An arginine on a loop of the Paenibacillus haloacid dehalogenase offers a binder both a positive charge and a long side chain to pack against. Elsewhere, the site presents a basic loop, a cluster of aromatic rings and a helix with exposed aliphatic side chains. Here a 67-residue helical minibinder is varied against this surface. Every structure and binding effect described is computed, and none is measured.

Target sequence: MTVMPRQTILFDLDDTLVHCNKYFDIVIQQFLDTMMTWFAPWKLPAEDIRAVQVRIDIAGVQDNGFQSEHFPRSFIHTYEHFCTLTGRTPSVDETELLWKLGLSVYEFEIEPYPGMIDTLDRLRDEGHELFLYTGGEQVIQERKIAQMKLSDYFGERIFIRRHKTADALSSIVREQGFRIESTWMIGNSLRTDVIPALLSGLNAIYLKQANEWAFNIVDIDAEPNGAFETIEQLTDVPRVIRNWILTPR

Starting binder: SLEEAVEELKDLLDNEEYDEADELMQEVPDIELTEDQQDMVYDYNDFYGSYFTGAMFLIFLEVLLES

Co-folded model of the target and the binder:
Amino acid sequence: MTVMPRQTILFDLDDTLVHCNKYFDIVIQQFLDTMMTWFAPWKLPAEDIRAVQVRIDIAGVQDNGFQSEHFPRSFIHTYEHFCTLTGRTPSVDETELLWKLGLSVYEFEIEPYPGMIDTLDRLRDEGHELFLYTGGEQVIQERKIAQMKLSDYFGERIFIRRHKTADALSSIVREQGFRIESTWMIGNSLRTDVIPALLSGLNAIYLKQANEWAFNIVDIDAEPNGAFETIEQLTDVPRVIRNWILTPR
Amino acid sequence: SLEEAVEELKDLLDNEEYDEADELMQEVPDIELTEDQQDMVYDYNDFYGSYFTGAMFLIFLEVLLES
Repeated sequence: MTVMPRQTILFDLDDTLVHCNKYFDIVIQQFLDTMMTWFAPWKLPAEDIRAVQVRIDIAGVQDNGFQSEHFPRSFIHTYEHFCTLTGRTPSVDETELLWKLGLSVYEFEIEPYPGMIDTLDRLRDEGHELFLYTGGEQVIQERKIAQMKLSDYFGERIFIRRHKTADALSSIVREQGFRIESTWMIGNSLRTDVIPALLSGLNAIYLKQANEWAFNIVDIDAEPNGAFETIEQLTDVPRVIRNWILTPR
Repeated sequence: SLEEAVEELKDLLDNEEYDEADELMQEVPDIELTEDQQDMVYDYNDFYGSYFTGAMFLIFLEVLLES
């Protein structure tokens, strides 16, 4: 067995290692169905309800900064908007139902992407040091990490940042003393995983999701300092890294 | 300007020019938004799920313009 030079490998969490977006889709659809049922006499189109909800949610973040409660509160305010618009009498019971519905997005049992365990097992067995680097709210991300038992792979090597800017990543690299040529960022977002990694001089692997929305696909203006590869399967990560290490340069 | 980007996106969506709308949505955050506004777009996109349609992104820009 060839001795592999130890690599430092940073993984994104949401929609890289574990599902995230699908749970929001489920809860949003339940909200729309509920509203369409309650407001059936007025025949509110789903797209009209969704547009109001999105506007209210965004305005709340803009006014008060990010808080995970904005999403469930947006359901209540959307309901109140349509009650006012239609003359339908608001109900405390319905408001309480919508609050619980919005909060349920944070209560799902988190599911791994195919091959997560096999990929992490293989990289650990090859002697690499695994780091988790995830955006989002501390309490929410810590719950996902605990539920998935990710400390078995990452230990204390976990960074949670509100915004995954290039400066945030380069500060981590500097503070940890990571060797740029042997450090990798693995993620599904060009904006928050790949481009910051390339700007920091790191190797990057872009996990391209089959249904990724064009908003997340930005021009890569940074020239890679080392490896840059696009994959569609998480299980390809060990092969990409191994091939790069073993290729003479 | 942000106002011009909003009107252009409306026109593209109204004319069902979805490839062009996608390109515009790709560029607007870097060109027309402040750093704080960019952070809001990234937070919403990454934390809540990446399911912005053109219509939802237009609403996002309209909210930012109104503030």

The arginine is the target's R191. Initially, binder helix 2 lies against it and the target's W213 to V218 stretch, helix 3 reaches the basic loop at R162 and the aromatic cluster around F66, and helix 4 follows the target helix bearing I58. Each variant is made from, and compared with, the incumbent, the best design so far.

## Variant 1: N45F, D46E

Binder N45 touches target F215 and hydrogen-bonds to N216, while binder D46 only grazes S189 and T192. Mutating both leaves the rank about level, and the starting design stays. F45 lies against both of the asparagine's partners and E46 meets target T192, so new packing may simply offset the lost hydrogen bond.

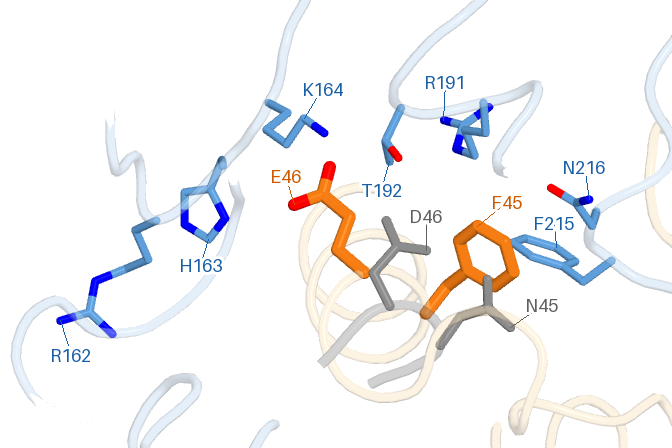
N45F and D46E, with old side chains gray and new ones orange, near target T192, F215 and N216 in blue. Here and below, any dashes link polar atoms that lie close in one sampled model; the text counts only contacts that most of the models share.

## Variant 2: D39E, F47G

Binder D39 rests on target H163, and the binder's F47 ring sits among F66, Y106, G136, E137 and I140. The variant ranks lower and cannot be placed reliably on the target. Losing a well-surrounded ring is the likelier cause, although D39E may contribute.

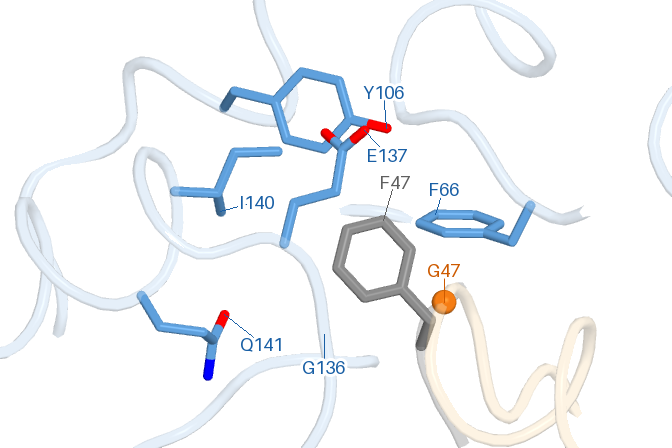
F47G beside target F66, Y106, E137 and I140.

## Variant 3: V6A, Q26N, D39E

Binder V6 has no lasting target contact, Q26 hydrogen-bonds with target R191 and I217, and D39 touches target H163. Predicted affinity falls. No dependable pose emerges to explain why. D39E, shared with the previous variant, is a suspect but has not been tested alone.

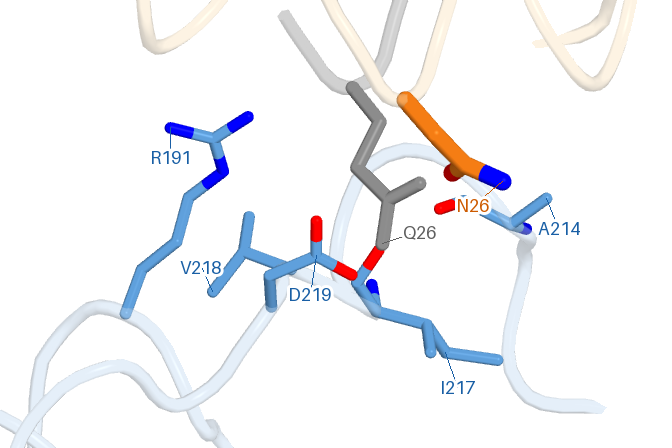
Q26N, overlaid on the incumbent's pose, near target R191, I217 and V218.

## Variant 4: S1G, V41F

The binder's S1 makes no steady contact, whereas its V41 touches target F215. Together the mutations are predicted to be harmless but bring no gain, and neither is kept. F41 reaches both R191 and F215, while binder P29 and N45 leave F215, suggesting an even trade of contacts.

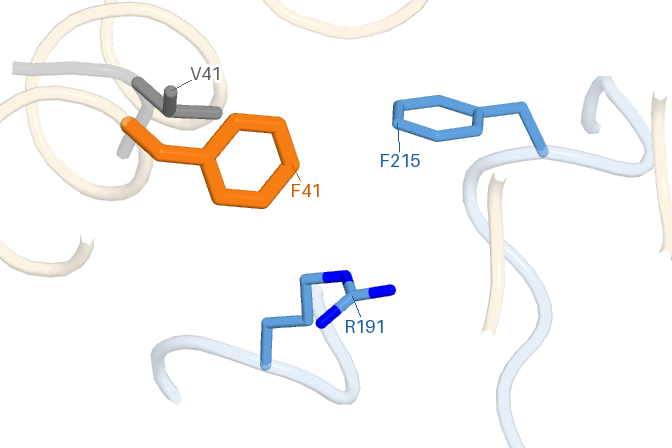
V41F with target R191 and F215.

## Variant 5: V41F, D46E, I59T

Binder V41 lies on target F215, D46 skims target S189 and T192, and I59 meets target A51 and R55. Predicted affinity rises sharply, making this the incumbent.

The binder shifts: F41 leans on target R191, E46 touches G135 and hydrogen-bonds to the K164 backbone, and T59 meets V54, R55 and I58. Glutamate's extra carbon plausibly brings its carboxylate within reach of that backbone. V41F and D46E each appeared earlier without benefit, so the gain may depend on I59T or on the combination.

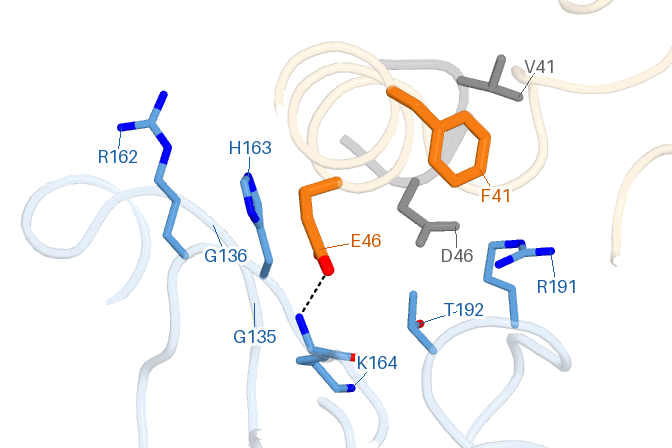
D46E and V41F with target G135, K164 and R191.

## Variant 6: Q26E, F41V, N45A

Binder Q26 bonds through its backbone to target R191, F41 rests on the same arginine, and N45 brushes target T192. This variant ranks far lower. V41 and A45 settle on target F215, and although A45 gains a backbone bond to R191, binder positions 26, 29, 30 and 41 all lose that arginine. Its weakened enclosure probably accounts for the drop.

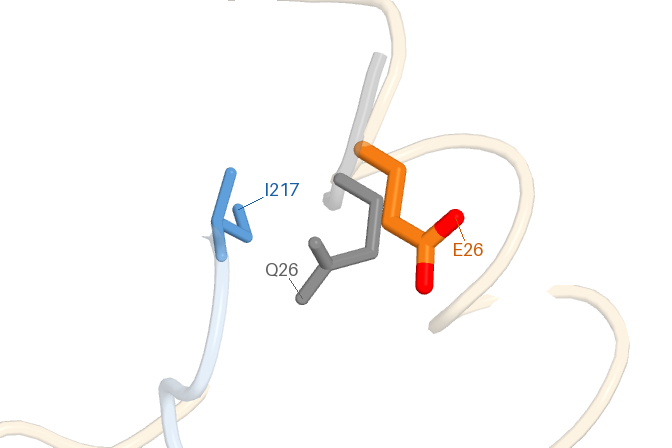
Q26E near target I217, with the old binder overlaid on the new pose.

## Variant 7: E46L, Y48F

Binder E46 bonds to the target's K164 backbone, while Y48 touches target F24 and F71 and hydrogen-bonds to D57. The pair is predicted to impair binding severely, and the pose becomes uncertain. Neither new side chain can form a hydrogen bond, which suggests that at least one of these polar links matters.

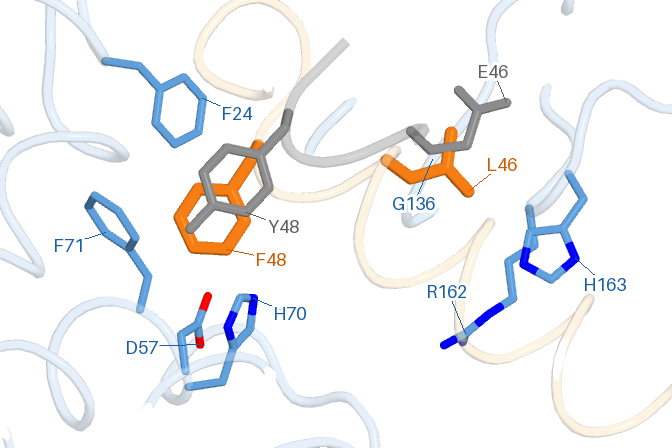
E46L and Y48F, overlaid on the incumbent's pose, near target F24, D57, F71 and H163.

## Variant 8: D39H, F41I, N45I

Along binder helix 3, D39 touches target H163, F41 meets R191, and N45 scarcely reaches T192. The variant is predicted to bind much more weakly. No reliable pose shows why, but β-branched isoleucines may fit this helix face poorly, and the ring against R191 is gone.

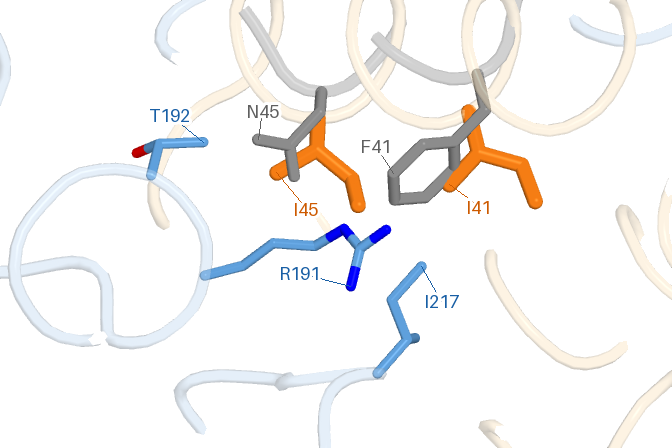
N45I and F41I near target R191, T192 and I217.

## Variant 9: N45F

Binder N45, in marginal contact with target T192, now changes alone. The mutation is predicted to be helpful and is carried forward. F45 lies against target R191 and T192, and binder S50 gains a hydrogen bond to target D15, though binder Y44 loses its bonds to the target backbone. The ring probably fills underused space. It brought no gain in variant 1, so its value appears to depend on F41, T59 or the shifted pose.

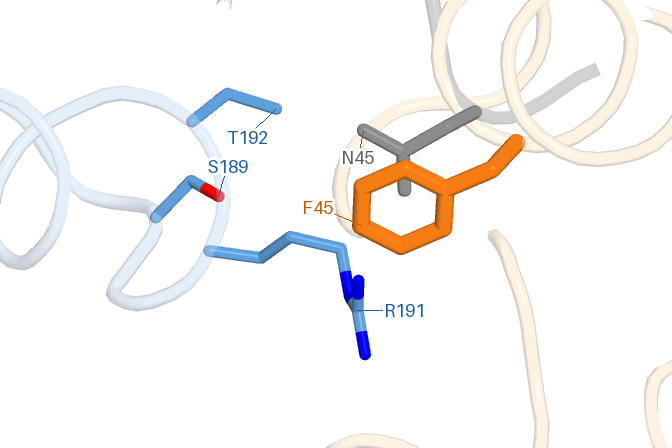
N45F beside target S189, R191 and T192.

## Variant 10: M25I, F41Q, S50L, Y51I

Binder M25 and F41 both engage target R191. In a binder loop, S50 hydrogen-bonds to target D15 and N21, and Y51 covers N21, F24, D25 and I28. Predicted affinity falls steeply. Q41 hardly reaches the arginine, L50 loses the D15 bond, and I51 misses F24 and I28. Binder F45 also loses its partners, so the damage is probably spread across both regions.

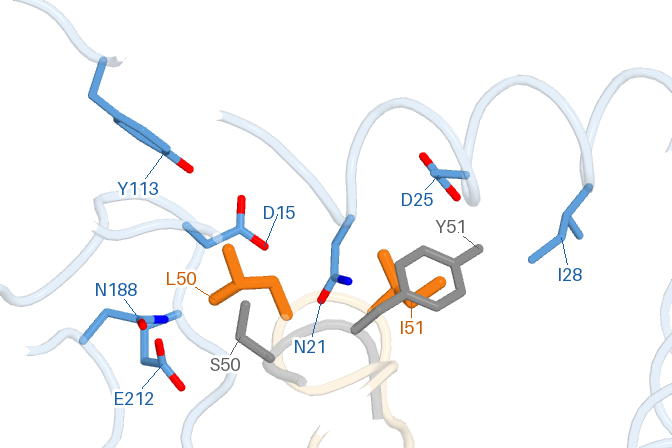
S50L and Y51I with target D15, N21, D25 and I28.

## Variant 11: D22S, Y44M

Binder D22 lies along target F215 to I217, bonding to the N216 backbone. Binder Y44 hydrogen-bonds to target D57 and touches I58 and V61. The variant ranks higher and becomes the incumbent. S22 bonds to the I217 backbone, and M44 nestles among target I58, V61, F66 and H70. Flexible methionine may suit this largely nonpolar patch, and small serine the close backbone approach, but their effects cannot be separated.

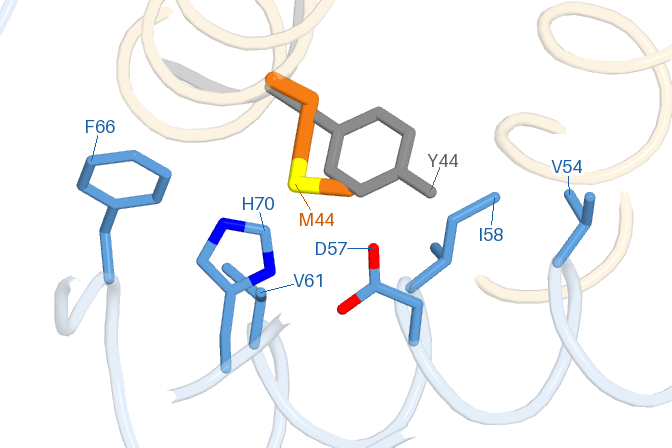
Y44M among target D57, I58, V61, F66 and H70.

## Variant 12: Y18F, F41I, M56I, L64H

Binder Y18 and L64 lightly brush target W213 and Q62, respectively, while F41 rests on R191 and M56 on V54. These mutations are predicted to be very harmful together, leaving no trustworthy pose. Removal of the F41 ring is a plausible cause, in keeping with variants 6, 8 and 10.

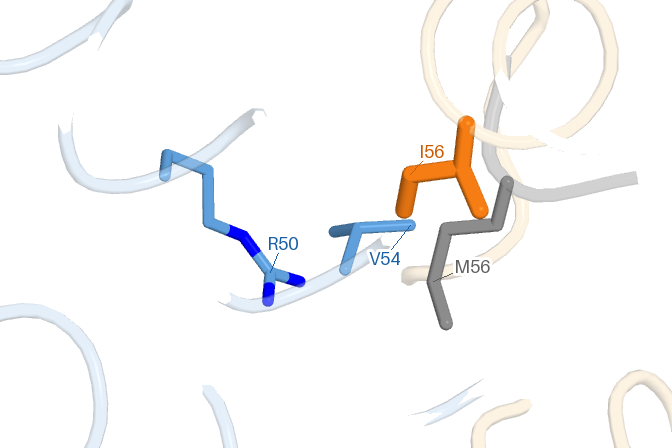
M56I near target R50 and V54.

## Variant 13: F41E, M44N

Binder F41 touches target R191, and M44 occupies the patch around target I58 and V61. The polar replacements rank far lower, with no well-defined placement. Glutamate could in principle pair with arginine, but any such attraction apparently fails to repay the nonpolar packing removed at the two positions.

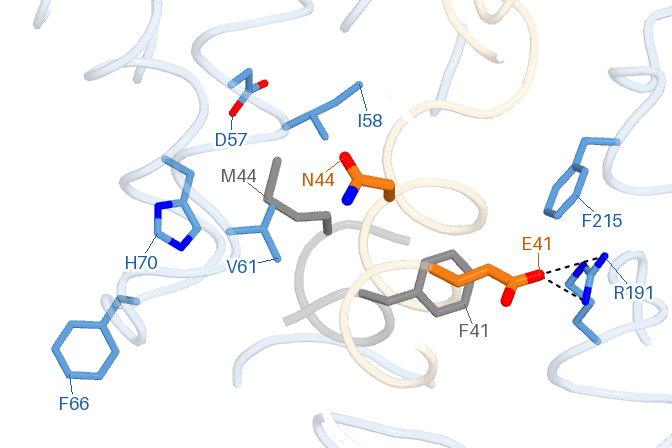
M44N and F41E with target I58, V61, F66 and R191.

## Variant 14: F45W, E46W, T53V, V63N

Binder F45 contacts target R191 and T192, E46 bonds to the K164 backbone, T53 grazes W213, and V63 lies on R55, I58 and A59. Predicted binding is much weaker, and the pose is unresolved. Adjacent tryptophans may overcrowd the interface, though losing the carboxylate or the valine's packing could also be responsible.

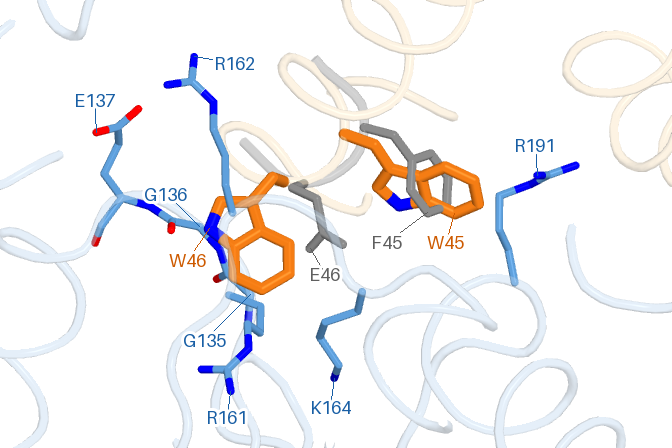
E46W and F45W, overlaid on the incumbent's pose, near target G135, K164 and R191.

## Variant 15: Q26N, P29V, L58A, L64M

Binder Q26 makes a backbone hydrogen bond to target R191, which P29 also touches. On helix 4, L58 has no steady target partner and L64 just reaches Q62. The set is predicted to improve binding and is retained.

N26 keeps the backbone bond and adds hydrogen bonds to R191 and the target's F215 backbone, while V29 still touches R191. The shorter amide may fit better here, and replacing proline may let helix 2 adjust. Q26N also appeared in the lower-ranking variant 3, so any benefit from it may depend on context.

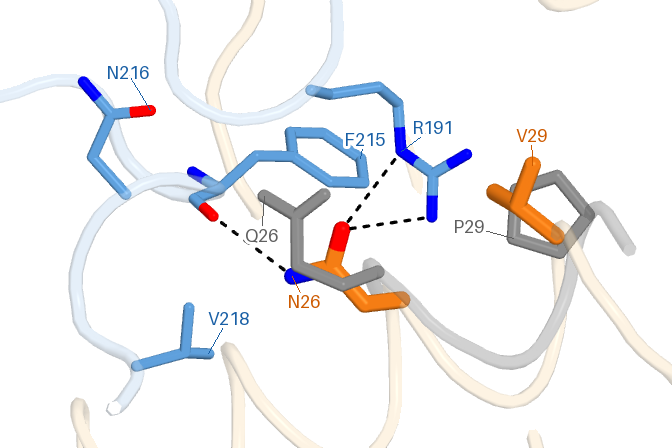
Q26N and P29V beside target R191 and F215.

## Variant 16: S22N, M40L, F47T, M64L

Binder S22 bonds to the target backbone at A214, F215 and I217. Binder M40 touches I58, V61 and Q62, F47 sits among F24, F66, H70, F71 and Y106, and M64 skims Q62. The variant ranks far below the incumbent. T47 hydrogen-bonds to H70 but loses F66, F71 and Y106, N22 keeps only the I217 bond, and L40 leaves I58. Threonine is probably too small for the aromatic cluster, although the other losses may matter too.

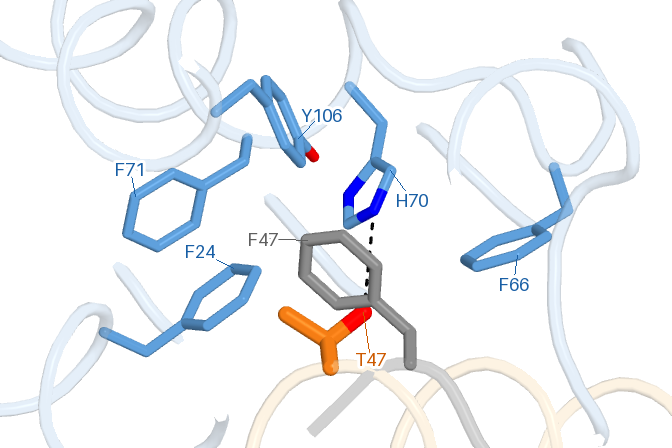
F47T among target F24, F66, H70, F71 and Y106.

## Variant 17: Y18I, D39Y, Y48R, F52L

Binder Y18 grazes target I217, D39 engages H163, Y48 touches F24 and F71 while bonding to D57, and F52 rests on F215. Predicted affinity falls a long way. R48 forms a salt bridge with D57, but the binder shifts, L52 loses steady contact, and S22 gives up bonds to the target backbone. The new charge pair seemingly cannot offset the disruption elsewhere.

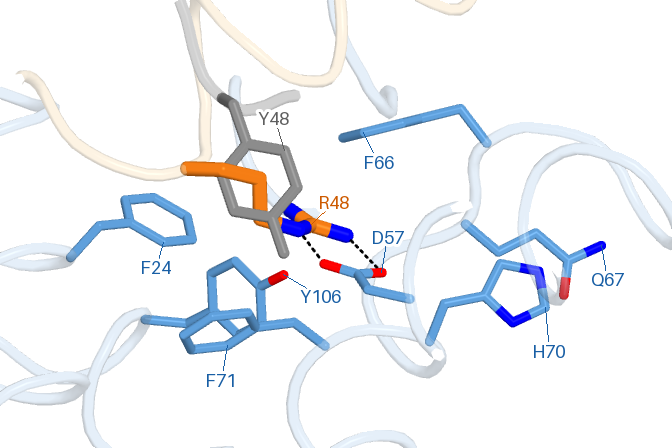
Y48R with target F24, D57, F66 and F71.

## Variant 18: M40W, D43Q, F45L, E46D

Binder M40 touches target I58, V61 and Q62, and D43 forms a salt bridge with R162. Binder F45 spans R191, T192, W213 and F215, while E46 bonds to the K164 backbone. The variant is predicted to bind far more weakly. W40 and D46 both hydrogen-bond to the target backbone, but Q43 loses the salt bridge and L45 no longer reaches W213 or F215. Lost charge and a lost ring are the likeliest explanations.

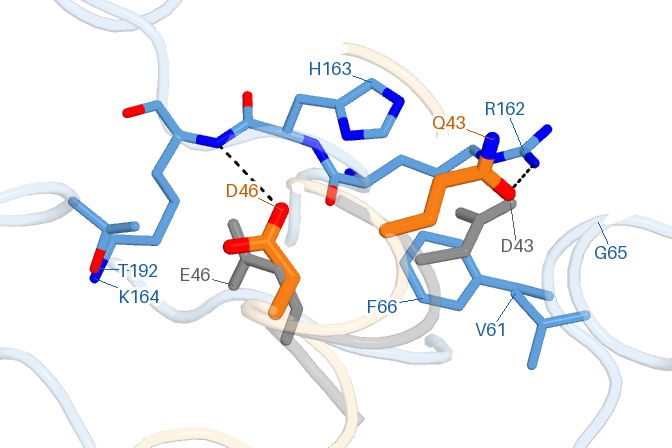
E46D and D43Q near target R162, H163 and K164.

## The resulting design

Variant 15 is the best overall, ranking far above the start with a confidently predicted interface. It carries D22S, Q26N, P29V, V41F, Y44M, N45F, D46E, L58A, I59T and L64M.

Final binder: SLEEAVEELKDLLDNEEYDEASELMNEVVDIELTEDQQDMFYDMFEFYGSYFTGAMFATFLEVMLES

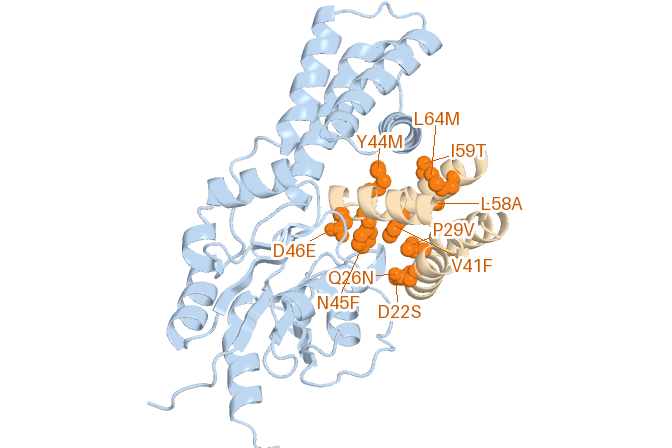
The final complex, with the target pale blue, the binder pale orange and side chains that differ from the start as orange spheres.

## What this target wants

The predictions favor a binder that surrounds target R191, with phenylalanines at binder positions 41 and 45, hydrogen bonds from N26 and Y42, and a salt bridge from D30. Against the basic loop they favor acidic side chains, with D43 pairing with target R162 and E46 reaching the K164 backbone.

The aromatic cluster and its rim are best matched by the binder's F47, Y48 and Y51 rings, with Y48 also bonding to target D57. Methionines at 40 and 44 suit target I58 and V61, with T59 and V63 along the same target helix. Small polar side chains at binder 22 and 50 supply hydrogen bonds to the backbone around target F215 and to N21, respectively.

The predictions disfavor removing the rings at 41, 45 and 47, neutralizing the acids at 43 and 46, crowding 45 and 46 with tryptophans, and trading broad packing for an isolated polar contact. Most of these preferences rest on grouped mutations, so they are better supported as a cooperating set than as separate rules.